User: Which surface of the target, an Amphi-Trp domain-containing protein from Halobacteriales, does this 83-residue minibinder cover?

Target: MSDNARSSTRIELYVRSLSSGTGVQVETMIDRLEAFRTDGEIDDYTVTVWGSRVSTDPAVARTDAGATIRERVAEFKQWATECGATLEGGFDRETVHSAITGETHEFISLPSVAMACRRNGELEWVVPSATAEEAPPTTPMDRIRTLANERQGSEPGERATIPSDD

Starting binder: SFEATLTPKLRRVYARMMEILAEYLDLHRWNKAITDLPPDPEQEASFELLLRVPLDKAGVRPRNSARMIAEVMRRFRRLRRQQ

Model: Its first two helices cover a largely hydrophobic patch of strands, including target Val47, Val49 and Val54, plus the flanking loops and helices. Every structure and binding outcome here is computed rather than measured.

User: Is binding preserved in the Leu27Gly mutant?

Model: No, predicted binding is reduced. In the binder's first helix, Leu27 rests against target Val49 and Trp50. The mutant cannot be placed reliably, but glycine probably both removes that hydrophobic contact and loosens the helix. The start remains the running best.

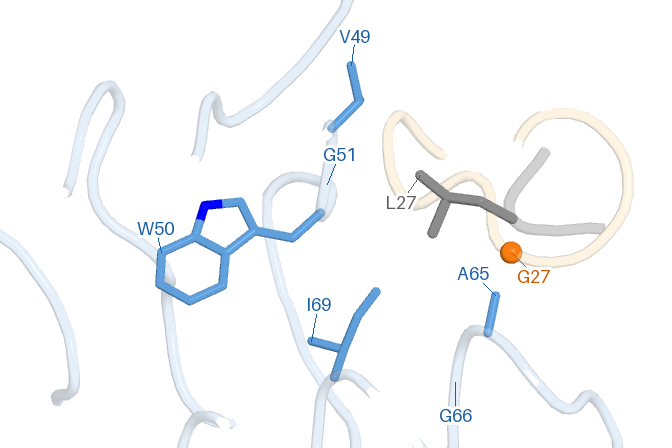
Leu27Gly overlaid on the earlier pose near target Val49, Trp50 and Ala65, with the old side chain gray, the new orange and target residues blue. Each close-up shows one of several predicted models, with close polar atoms joined by dashes; some don't hold up in repeat predictions, and the text doesn't count them.

User: Would Arg52Tyr help or hurt the interaction?

Model: It is predicted to hurt. Arg52, in the binder's second helix, forms salt bridges with target Glu27 and Asp31. Neutral tyrosine presumably suits this acidic patch less well, although the mutant's pose is uncertain. Arginine stays.

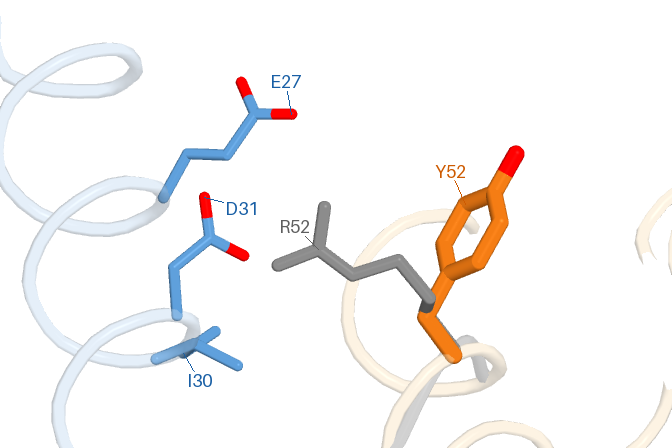
Arg52Tyr overlaid on the earlier pose beside target Glu27, Ile30 and Asp31.

User: Does Trp30Tyr make this a weaker binder?

Model: Not weaker; predicted stronger, in fact. In the first helix, tryptophan lies against target Arg53, Val54, Ser55, Thr63 and Gly66. Tyrosine hydrogen-bonds to the backbone of target Ser55 and nestles against Ala61, Gly66 and Ile69, suggesting that a smaller ring with a hydroxyl fits better.

Nearby, binder Leu27 takes over from Asp26 in packing against target Ala65, and binder Ile34 gains contact with target Arg53. This mutant becomes the running best.

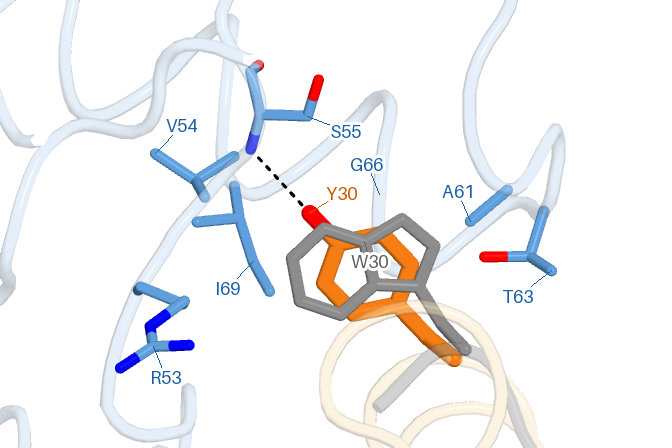
Trp30Tyr among target Ser55, Ala61, Gly66 and Ile69.

User: Is Thr35Gly likely to make the binder stickier?

Model: Yes, it is predicted to be far stickier. This loop position only grazes target Arg53 before and after, but contacts appear elsewhere. Binder Ile34 makes a backbone hydrogen bond to target Arg53, binder Asp36 hydrogen-bonds to target Ser52, and binder Asp26 packs against target Asp64. Glycine may let the loop bend so that its neighbors reach the target. The swap is kept.

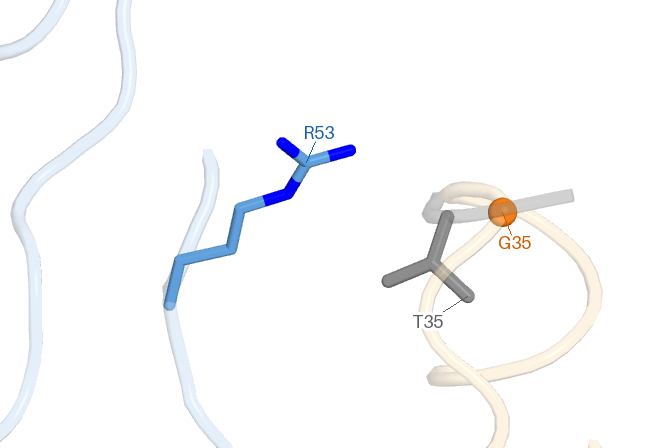
Thr35Gly beside target Arg53.

User: Is binding preserved with Asn31Gln added?

Model: Preserved and improved, by prediction. Asparagine at this first-helix position has no lasting target contact, while glutamine brushes target Trp50 and Gly51. Its extra reach may help, though such light contact hardly explains the gain. It joins Tyr30 and Gly35 in the running best.

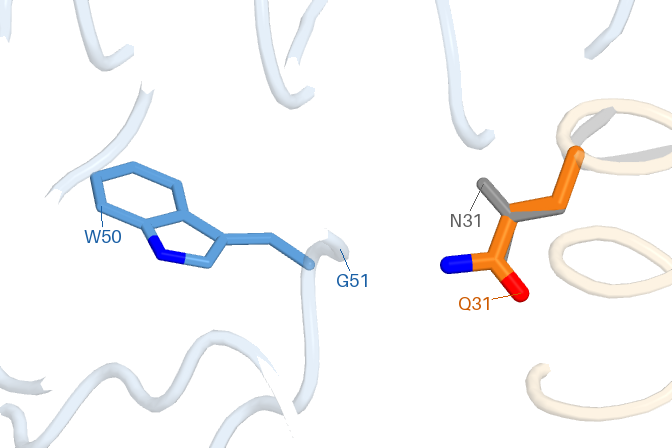
Asn31Gln near target Trp50 and Gly51.

User: Would Asp56Asn help or hurt?

Model: Neither, really, in the predictions. Both side chains just skim target Glu34 from the second helix, so removing the negative charge probably relieves little repulsion. Binder Ile34 also loses its packing against target Arg53. The swap is left out.

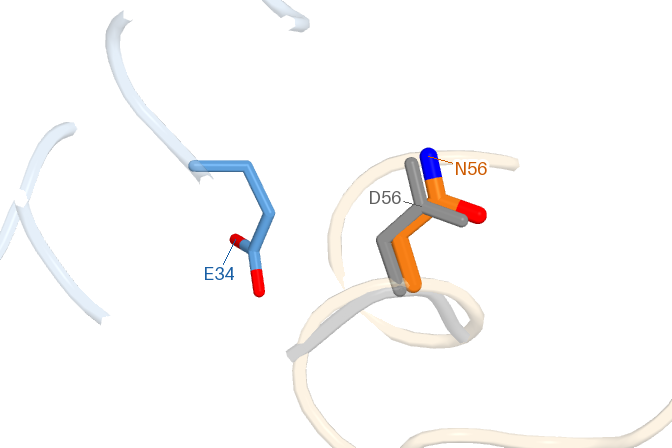
Asp56Asn beside target Glu34.

User: Can you tell me whether Ser46Ile weakens binding?

Model: Predicted binding is no weaker, just equivalent. In the second helix, serine touches target Leu18 and hydrogen-bonds to its backbone. Isoleucine gives up that bond and packs against target Leu18 and Val49. Binder Glu42 gains a hydrogen bond to the backbone of target Ser19, while binder Tyr24 leaves target Val49. These changes may cancel out, and serine stays.

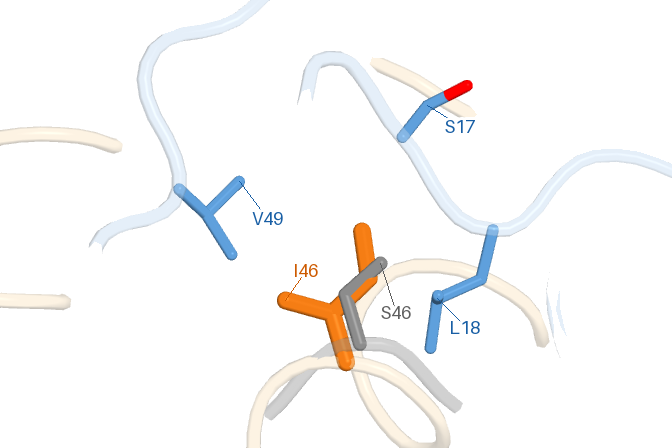
Ser46Ile near target Ser17, Leu18 and Val49.

User: Is Leu10Ala likely to make it stickier?

Model: No, expected binding is about unchanged. Neither residue at this first-helix position holds a contact with the target, so trimming it apparently costs the interface little. Leucine stays.

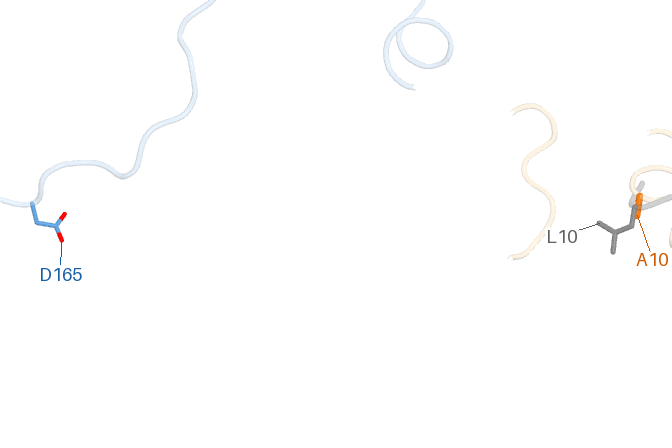
Leu10Ala with target Asp165.

User: Is binding preserved in the Gly35Tyr mutant?

Model: No, predicted binding is greatly reduced. Glycine only grazes target Arg53, and the tyrosine mutant has no dependable pose. Since threonine also fares much worse than glycine, this loop probably needs very little bulk, or backbone angles that glycine adopts most easily. The running best keeps Gly35.

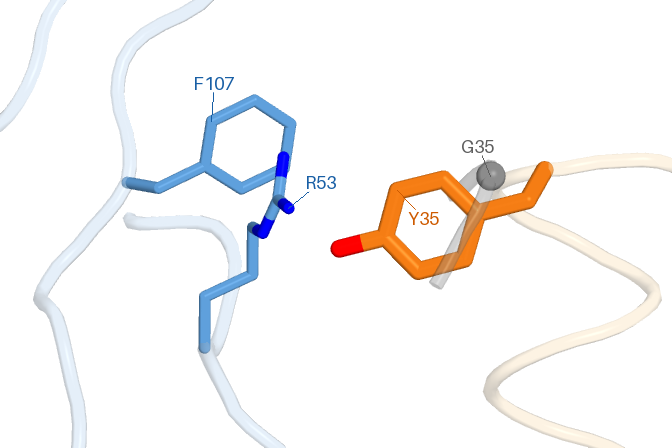
Gly35Tyr near target Arg53 and Phe107.

User: Would Gly59Asn help or hurt?

Model: Neither, as computed. This loop glycine has no stable target partner, and asparagine makes only glancing contact with Ile162, Pro163 and Ser164 near the target's C-terminus, seemingly too little to matter. Glycine stays.

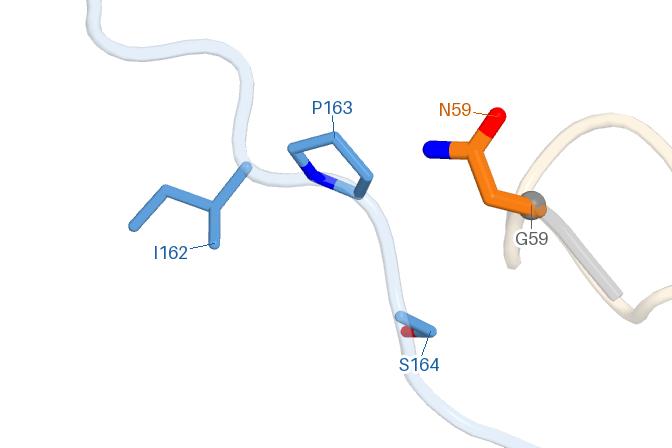
Gly59Asn near target Ile162, Pro163 and Ser164.

User: Does Arg61Ser make it a weaker binder?

Model: Not weaker, just equivalent in the predictions. Neither residue engages the target steadily from this loop, so the positive charge appears dispensable. The running best is unchanged.

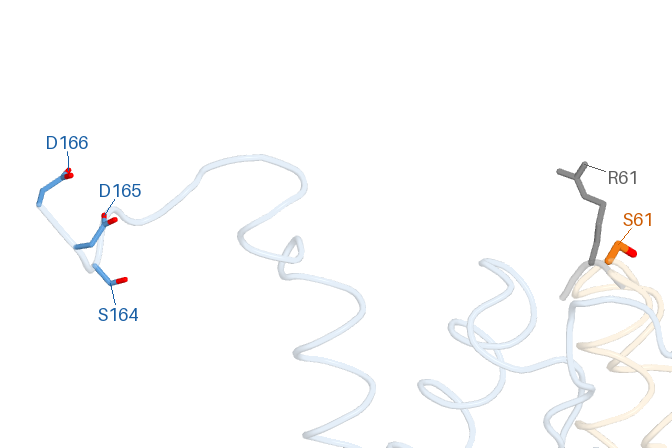
Arg61Ser with target Ser164, Asp165 and Asp166.

User: Is Tyr24Trp likely to add stickiness?

Model: No, modelled binding is much the same. Either ring leans on target Val49 from the first helix. Binder Ser46 gains a hydrogen bond to the backbone of target Ser19, but binder Leu50 loses contact with target Val49, perhaps an even trade. Tyrosine stays.

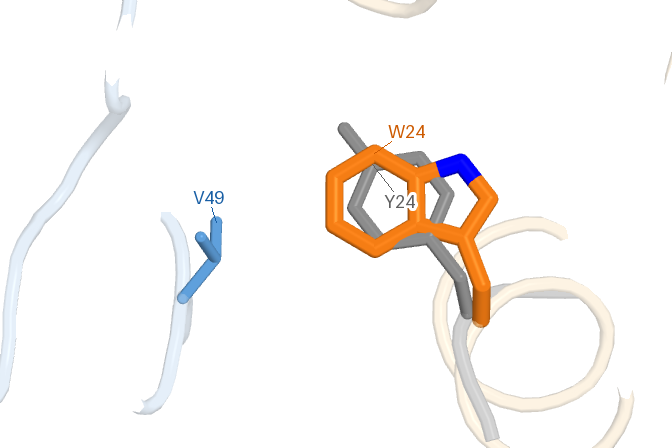
Tyr24Trp beside target Val49.

User: Is binding preserved with Arg61Tyr?

Model: Yes, it is predicted to be essentially preserved. Like arginine and serine, tyrosine finds no consistent target contact from this loop, suggesting a tolerant position. The swap is not carried forward.

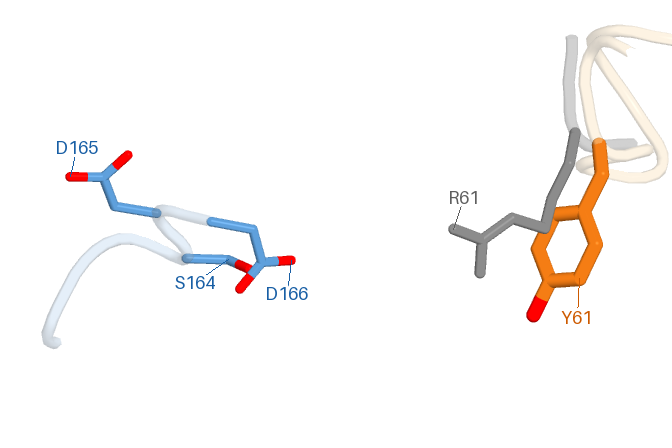
Arg61Tyr with target Ser164, Asp165 and Asp166.

User: Would Asn64Lys help or hurt?

Model: Neither, by prediction. This third-helix position lacks a persistent target contact with either residue, so the added charge seems to find no partner. Asparagine stays.

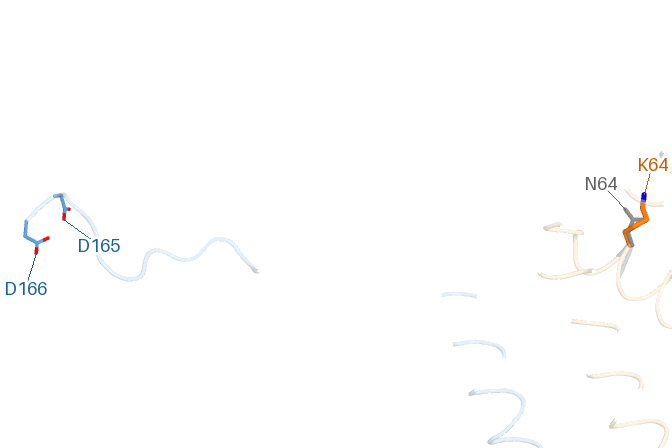
Asn64Lys with target Asp165 and Asp166.

User: Might Lys9Asn weaken the binder?

Model: No, computed binding is about equivalent. Neither lysine nor asparagine settles against the target from this early part of the first helix, which probably explains the indifference. Lysine stays.

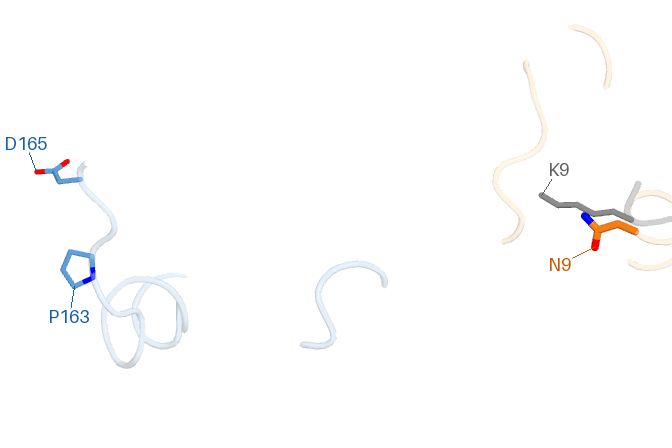
Lys9Asn with target Pro163 and Asp165.

User: Which design is best overall?

Model: The one carrying Trp30Tyr, Asn31Gln and Thr35Gly. Its predicted binding is far better than the start's, and its interface is modelled with confidence.

Final binder: SFEATLTPKLRRVYARMMEILAEYLDLHRYQKAIGDLPPDPEQEASFELLLRVPLDKAGVRPRNSARMIAEVMRRFRRLRRQQ

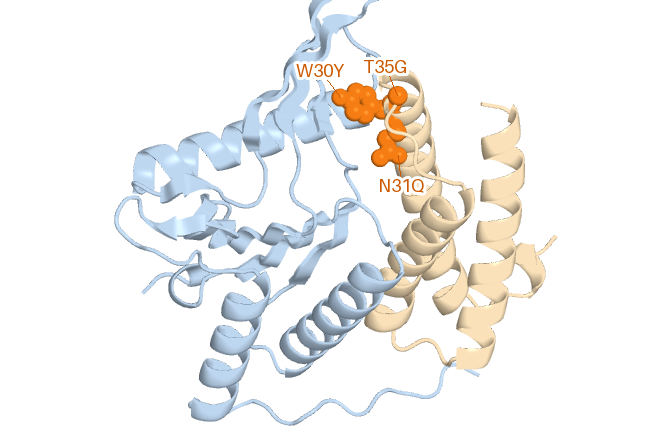
The final complex, with the target pale blue, the binder pale orange and side chains that differ from the start as orange spheres.

User: What does this target want from a binder?

Model: Along the first helix, the predictions favor hydrophobic Leu27 against target Val49 and Ala65, Tyr30 bonding to the backbone of target Ser55, and glutamine over asparagine at 31. Either tyrosine or tryptophan serves at 24. They strongly favor glycine at 35, with binder Ile34 and Asp36 hydrogen-bonding to target Arg53 and Ser52, respectively.

On the second helix, binder Leu49, Leu50 and Val53 cover hydrophobic target residues including Ile30, Val47 and Val49, and binder Lys57 pairs with target Asp44, though no swap tests these. Position 46 accepts serine or isoleucine. Arginine is favored over tyrosine at 52, although its starting salt bridges are not among the final contacts.

The swaps at binder positions 9, 10, 56, 59, 61 and 64 make little predicted difference. The predictions argue against glycine at 27, tyrosine at 52 and, above all, threonine or tyrosine at 35.